Our target is a bacterial ABM domain-containing protein, with this sequence: MKKIFHLQVENKNSDRLVDAIKHEIRKYIKRERAKKTPEGFHFWEFECRFGETSENAEAVHQADLSEEIDKAHSAKWSECYVEIIAVPAKKPATPAKVVEEKK

Our starting binder is this nanobody, numbered sequentially along its chain: QVQLVESGGGLVQAGGSLRLSCAASGSISDFILFGWYRQAPGKQRDFLAVISYGGRTDYADSVKGRFTISRDNAKNTAYLQMNSLKVEDTAVYYCAAATEDDRTTFYWGQGTQVTVSS

Here is the predicted structure of the unmutated complex.
Amino acid sequence: MKKIFHLQVENKNSDRLVDAIKHEIRKYIKRERAKKTPEGFHFWEFECRFGETSENAEAVHQADLSEEIDKAHSAKWSECYVEIIAVPAKKPATPAKVVEEKK
Amino acid sequence: QVQLVESGGGLVQAGGSLRLSCAASGSISDFILFGWYRQAPGKQRDFLAVISYGGRTDYADSVKGRFTISRDNAKNTAYLQMNSLKVEDTAVYYCAAATEDDRTTFYWGQGTQVTVSS
Repeated sequence: MKKIFHLQVENKNSDRLVDAIKHEIRKYIKRERAKKTPEGFHFWEFECRFGETSENAEAVHQADLSEEIDKAHSAKWSECYVEIIAVPAKKPATPAKVVEEKK
Repeated sequence: QVQLVESGGGLVQAGGSLRLSCAASGSISDFILFGWYRQAPGKQRDFLAVISYGGRTDYADSVKGRFTISRDNAKNTAYLQMNSLKVEDTAVYYCAAATEDDRTTFYWGQGTQVTVSS
């Protein structure tokens, strides 16, 4: 997936647009993960980039995409670029680092 | 039509080094994965290393620390730097690749001979 999503559309609720974008991304990843891998590979890894444009997009972990979209929505962006590339892998995907909040 | 062309093979003494190259062409979509494999006479083809479009790598234990895979996305080219070569590294070395639009199929080069003499 290499797609520009509009976060503000005339006559549409922006919160619902954000929810729809997140749902589309989850459906895409689920569909791609179910595909057969090439010989010698048993896993899919999703390499993601996110930004305001394709030119300024930066690498992000797939688990952080939802948070990045929320940040763009809060910052009143009109659109965002989402890139998700499924890559065959020898090992299961590395989990996102858990940021522990210290009280 | 996807084509992979290996180069850089040859004869080298044990303890020496070689750098293999694999130039890929013929795809409209990106090459999402490059890999290096080898096959000695009478043996199965062995996995050595892979590198993703984003630069993530994985190595077979037998070559980890001696071999380094890299890629140049602008040239659609992958490399295998082989150091501290041993006689048991003698084999035909194959490049493999997958494209974004056909992620389930590997394309293979014709191979390049590497011979390590004692």

Every structure here is predicted, and every verdict on binding is computed from those structures rather than measured.

For the first mutant, S52->G, we'd expect binding to be far weaker than that of the starting design, our running best. In the binder's CDR2, S52 makes a hydrogen bond to E47, on a strand of the target. Glycine has no hydroxyl to offer and also loosens the backbone. Either could be why this mutant has no reliable bound structure.

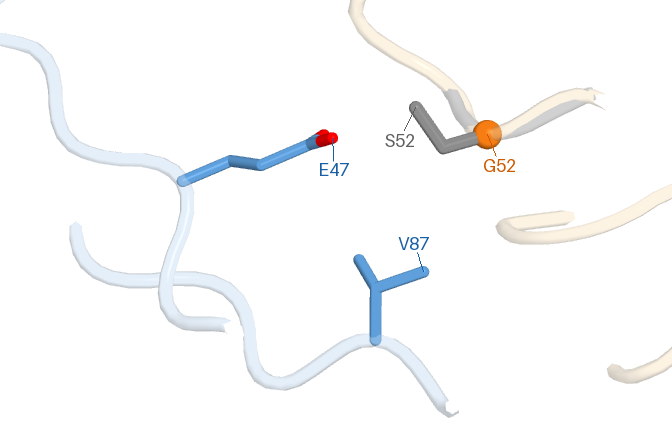
S52->G laid onto the earlier design's pose, with the old side chain in gray, the new residue in orange, and target residues E47 and V87 in blue. The close-ups each come from a single predicted structure, whose polar contacts are dashed; the text follows the consensus of the predictions, so the two can differ.

When R56->N is introduced into the running best, predicted binding is greatly weakened. This CDR2 arginine lies against the target's E45 and forms a salt bridge with it. The mutant can't be placed with confidence, but asparagine is short and neutral, so it plausibly gives up both the charge pairing and the contact surface.

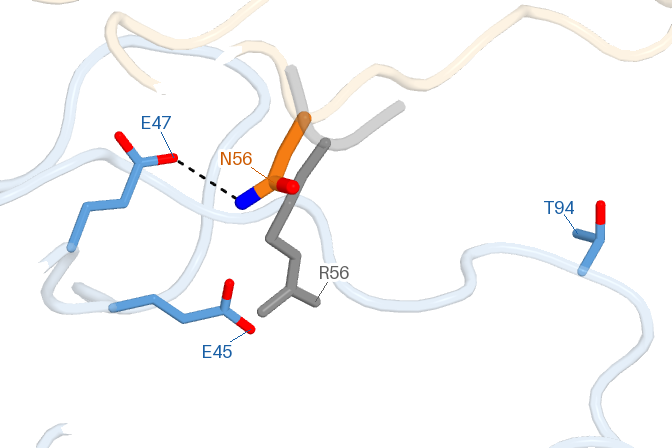
R56->N, with target residues E45, E47 and T94.

Mutant T105->V, modelled against the target, shows a loss in affinity. T105, in CDR3, only grazes the target's P38, and valine is much the same shape, with a methyl in place of the hydroxyl. The mutant's pose is uncertain, and the contacts don't explain the loss.

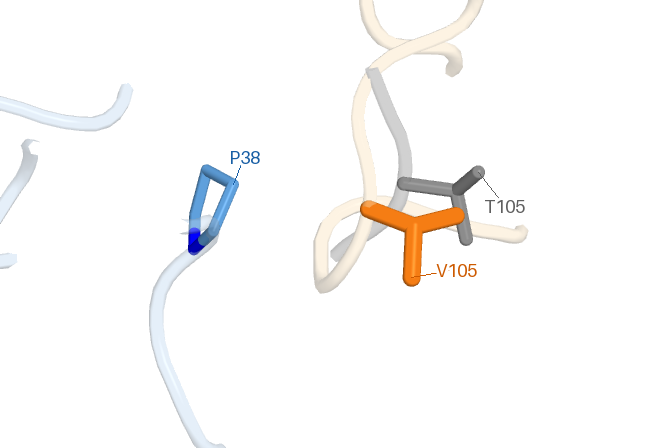
T105->V beside the target's P38.

For G54->D, the computed call is far worse. G54 in CDR2 hydrogen-bonds through its backbone to the target's E47. We have no dependable pose for the mutant, but a likely problem is that aspartate brings a negative charge right up to that glutamate.

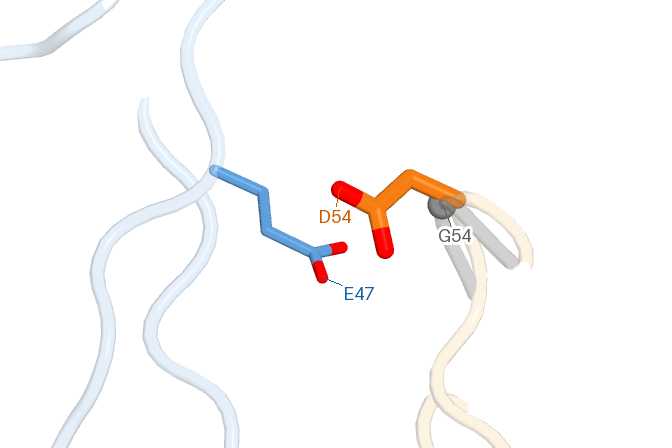
G54->D laid onto the earlier design's pose, next to the target's E47.

The predicted outcome of I32->L is a loss of binding. I32 in CDR1 rests on V87, in a target strand. Leucine is just as greasy but branches farther from the backbone, which suggests that shape matters here. With the mutant's placement unresolved, that remains an inference.

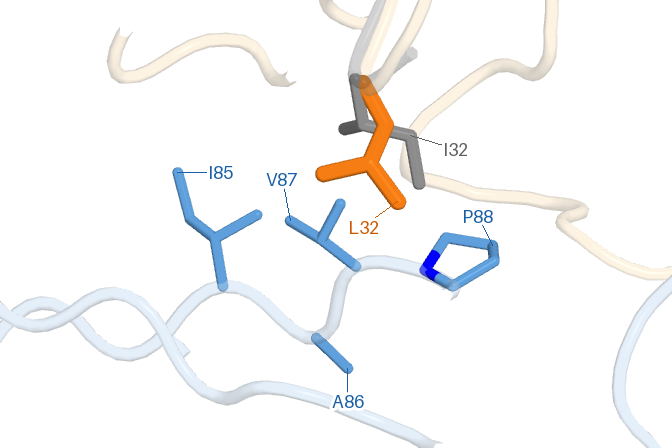
I32->L laid onto the earlier design's pose, with target residues I85, A86, V87 and P88.

For the S52->Q mutant, we'd expect binding to be weaker than the running best's. Glutamine can donate a hydrogen bond, but no clear pose emerges to show it replacing serine's bond to the target's E47. Taken with the glycine result, this suggests that the site prefers a polar group on a short side chain.

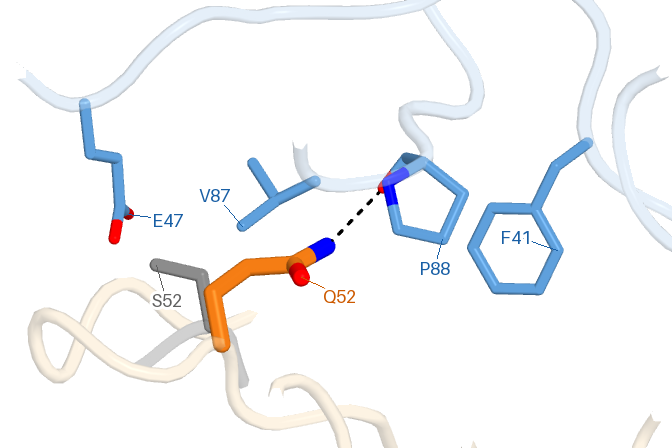
S52->Q among target residues F41, E47, V87 and P88.

When we put R103->M into the running best, modelled binding is sharply weakened. This CDR3 arginine forms a salt bridge with E32 on a target helix and presses against the target's W44 and A86, despite the like charge of K35 nearby. Methionine keeps a long, flexible chain but drops the charge. The mutant has no trustworthy pose, and the missing salt bridge is a reasonable suspect.

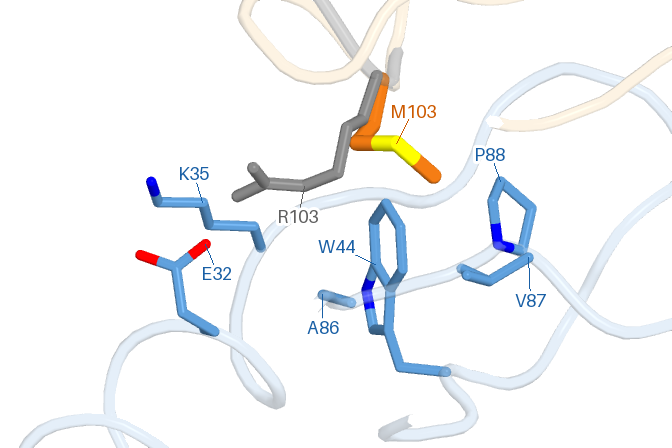
R103->M laid onto the earlier design's pose, with target residues including E32, K35, W44 and A86.

On D58->I, the prediction is far worse. D58 in CDR2 only brushes K90 and K91 on a target loop, and the isoleucine mutant can't be positioned reliably. Opposite charges attract without close packing, though, so the aspartate may contribute more than its light contact suggests.

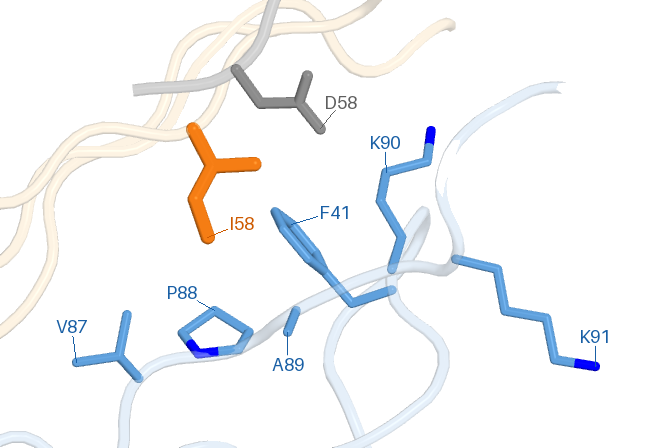
D58->I, with the target's F41 and the stretch from V87 to K91.

The computed call on F106->W is far worse. F106 in CDR3 sits against F41, in a target loop. Tryptophan is also aromatic, but its larger ring system may not fit the space. The mutant's pose is too uncertain to confirm a clash.

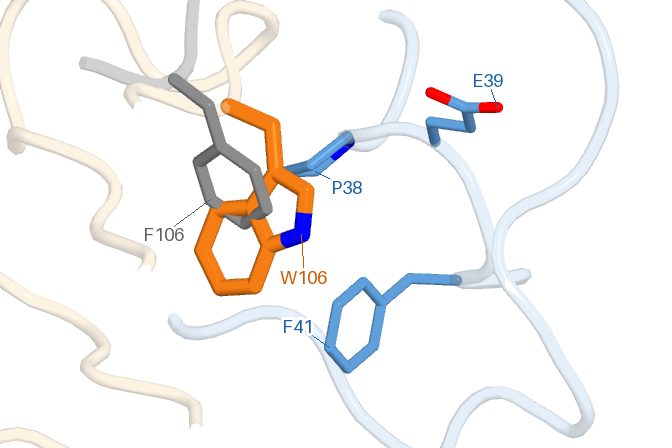
F106->W facing target residues P38, E39 and F41.

The expected outcome of T104->W is a large loss of binding. T104 in CDR3 makes only glancing contact with the target's K36 and P38, and the mutant settles into no convincing pose. A bulky ring might crowd that loop or reshape CDR3, but the contacts can't tell us. The starting design is still the running best.

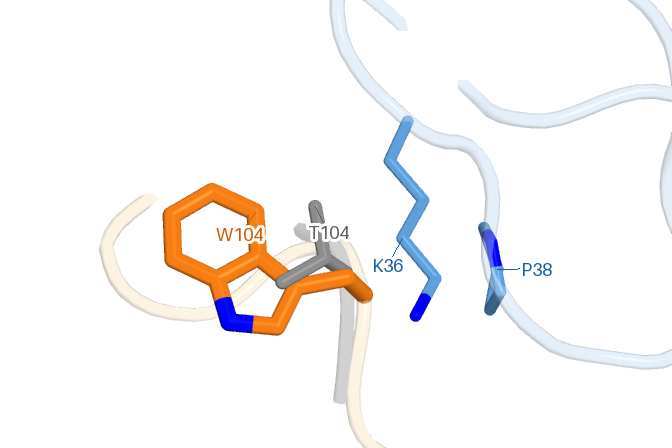
T104->W near target residues K36 and P38.

For the D30->I mutant, we'd expect binding to be stronger than the running best's. D30 in CDR1 forms a salt bridge with the target's K2. Isoleucine gives that up and leans on the target's I85, while the binder's I32 picks up contact with the target's P88. Perhaps an exposed salt bridge is worth little here, and an uncharged residue sits more comfortably beside this hydrophobic strand. We carry D30->I forward.

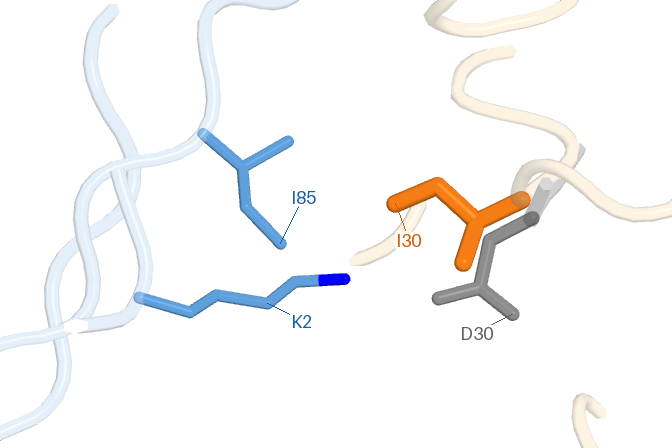
D30->I, with target residues K2 and I85.

When G54->L is introduced into this new running best, predicted binding is improved. Leucine keeps the backbone hydrogen bond to the target's E47 and adds a side chain that lies across E47 and R49. The binder's Y53 gains its own backbone bond to E47, although S52 loses its packing against the target's V87. Remember that glutamate and arginine have hydrocarbon stems beneath their charged tips. Leucine probably benefits from covering those stems without bringing the charge that aspartate does. The running best now carries D30->I and G54->L.

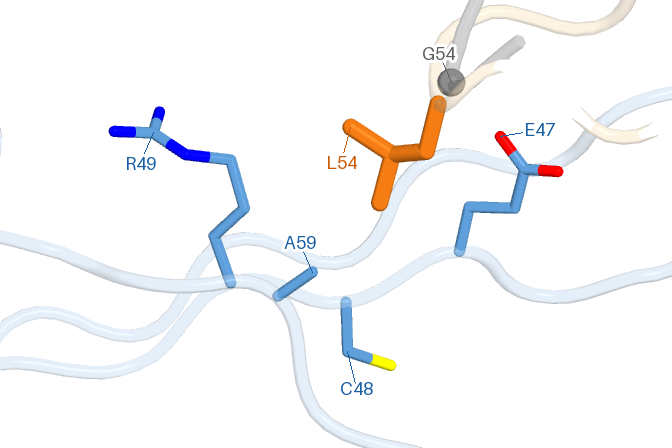
G54->L, with target residues E47, C48, R49 and A59.

Mutant I30->A, modelled against the target, shows essentially no change in affinity. In the current running best, I30 only skims the target's K2 and I85, and alanine makes no lasting contact at all. Elsewhere, the binder's T104 gains contact with the target's W44, while its I32 loses touch with the target's P88. So the earlier gain may owe more to removing aspartate than to isoleucine's packing. We keep I30.

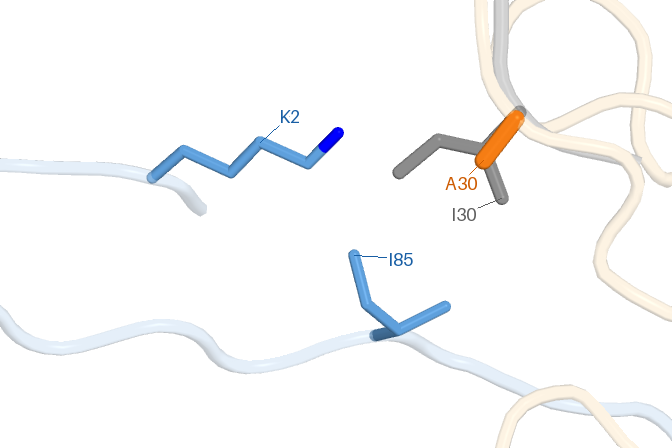
I30->A, with target residues K2 and I85.

For R56->Y, the computed call is no real difference. In this running best, R56 lies against the target's E45 without a salt bridge, and tyrosine lies against the target's E47 instead. A large side chain that reaches this strand may be enough, which would fit asparagine's poor showing, though that mutant has a different background. R56 stays.

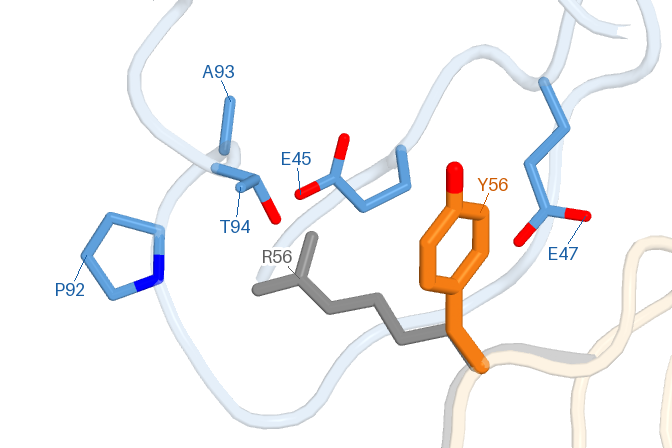
R56->Y, with target residues E45, E47, P92, A93 and T94.

The predicted outcome of L54->I is a large loss of binding. Leucine has its backbone bond to the target's E47 and its side chain across E47 and R49, whereas the isoleucine mutant has no well-defined pose. The two are isomers, so we suspect shape. Isoleucine branches right beside the backbone and may resist a loop conformation that glycine and leucine both allow.

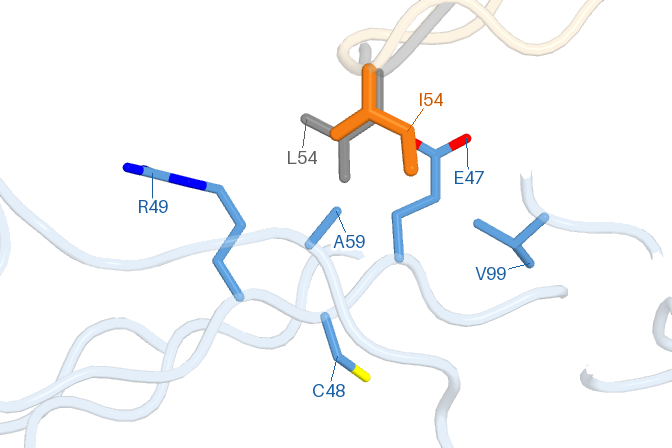
L54->I, with target residues including E47, C48, R49 and A59.

For the L54->E mutant, we'd expect binding to be far weaker than the running best's. Glutamate keeps the backbone bond and the packing with the target's E47, but loses contact with R49, despite their opposite charges. The binder's Y53 loses its backbone bond to E47, and its I32 comes away from the target's I85 and P88. New contacts, from binder D58 to target K91 and binder E100 to target I85, evidently don't compensate. As with aspartate here, repulsion from E47 is a likely cause.

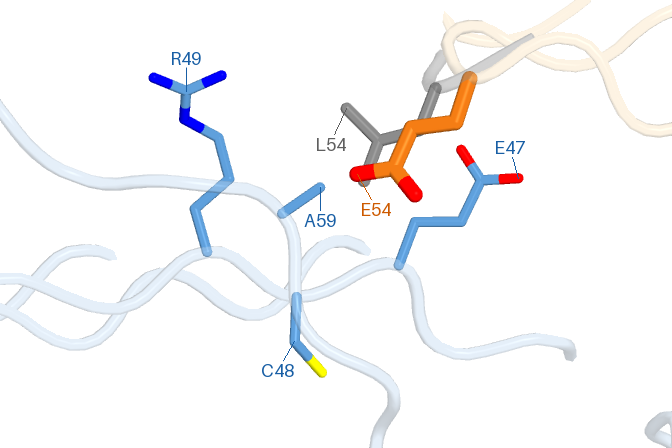
L54->E, with target residues E47, C48, R49 and A59.

When F106->L goes into the running best, modelled binding is improved. Phenylalanine at this point touches both P38 and F41 of the target, and leucine touches the same residues, so the contacts alone don't explain the gain. Set beside the tryptophan result, it suggests that a smaller hydrophobic side chain fits this loop more easily. We carry F106->L forward.

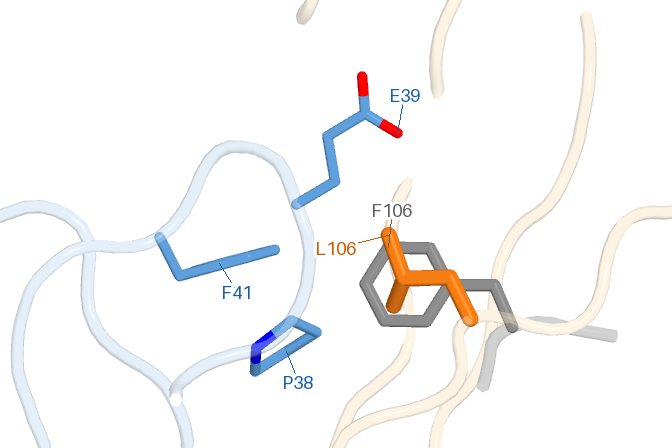
F106->L facing target residues P38, E39 and F41.

Mutant R103->L, set against the target, shows a large loss in predicted affinity. Leucine still rests on the target's W44 and A86, and it removes the like charge near K35, but the salt bridge to E32 is gone. The binder's Y53 also loses its hydrogen bonds to the target's E47 and E83, and binder I32 slips off target P88, while binder E100 gains contact with target I85. Methionine and leucine both fare badly, so we infer that hydrophobic contact alone can't replace arginine's charged tip. R103 stays.

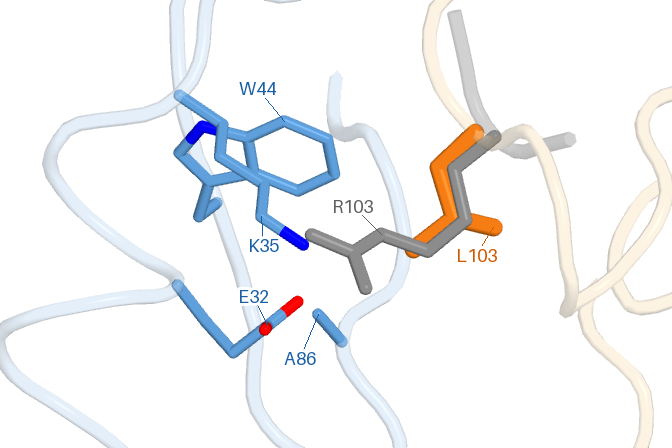
R103->L, with target residues E32, K35, W44 and A86.

The best design overall combines D30->I, G54->L and F106->L. It is predicted to bind far better than the starting nanobody, and its interface is modelled with confidence. Here is its sequence: QVQLVESGGGLVQAGGSLRLSCAASGSISIFILFGWYRQAPGKQRDFLAVISYLGRTDYADSVKGRFTISRDNAKNTAYLQMNSLKVEDTAVYYCAAATEDDRTTLYWGQGTQVTVSS

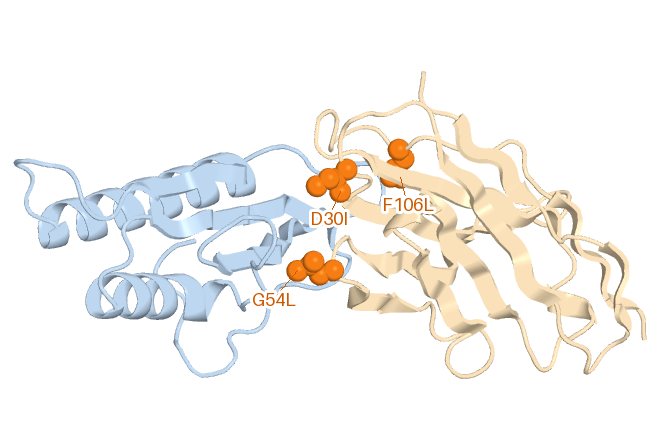
The whole final complex, with the target in pale blue, the binder in pale orange, and the side chains that differ from the start as orange spheres.

So what does this target want from a binder? Along its strand bearing E45, E47 and R49, the predictions favor a CDR2 that combines hydrogen bonds with packing. That means a small hydroxyl at binder position 52, leucine at 54, and a large side chain at 56, where arginine and tyrosine do about equally well. In the final model, the binder's Y53 also bonds to the target's E47 and E83.

The predictions also favor keeping arginine at binder position 103, paired with the target's E32, and aspartate at 58, which ends up in a salt bridge with the target's K91. Position 30 does better without its aspartate, and alanine serves about as well as isoleucine.

On the target's hydrophobic surfaces, they favor isoleucine at binder position 32, against I85, V87 and P88, and leucine at 106, against P38 and F41. The binder's L33 and V50 also cover F41, its F47 meets the target's K90, and its E100 pairs with the target's K2, though these positions, like Y53, go untested.

Finally, the predictions steer us away from acidic residues or isoleucine at 54, glycine or glutamine at 52, asparagine at 56, and hydrophobic replacements for the charges at 58 and 103. They also disfavor tryptophan at 104 or 106, and even the conservative-looking mutations I32->L and T105->V.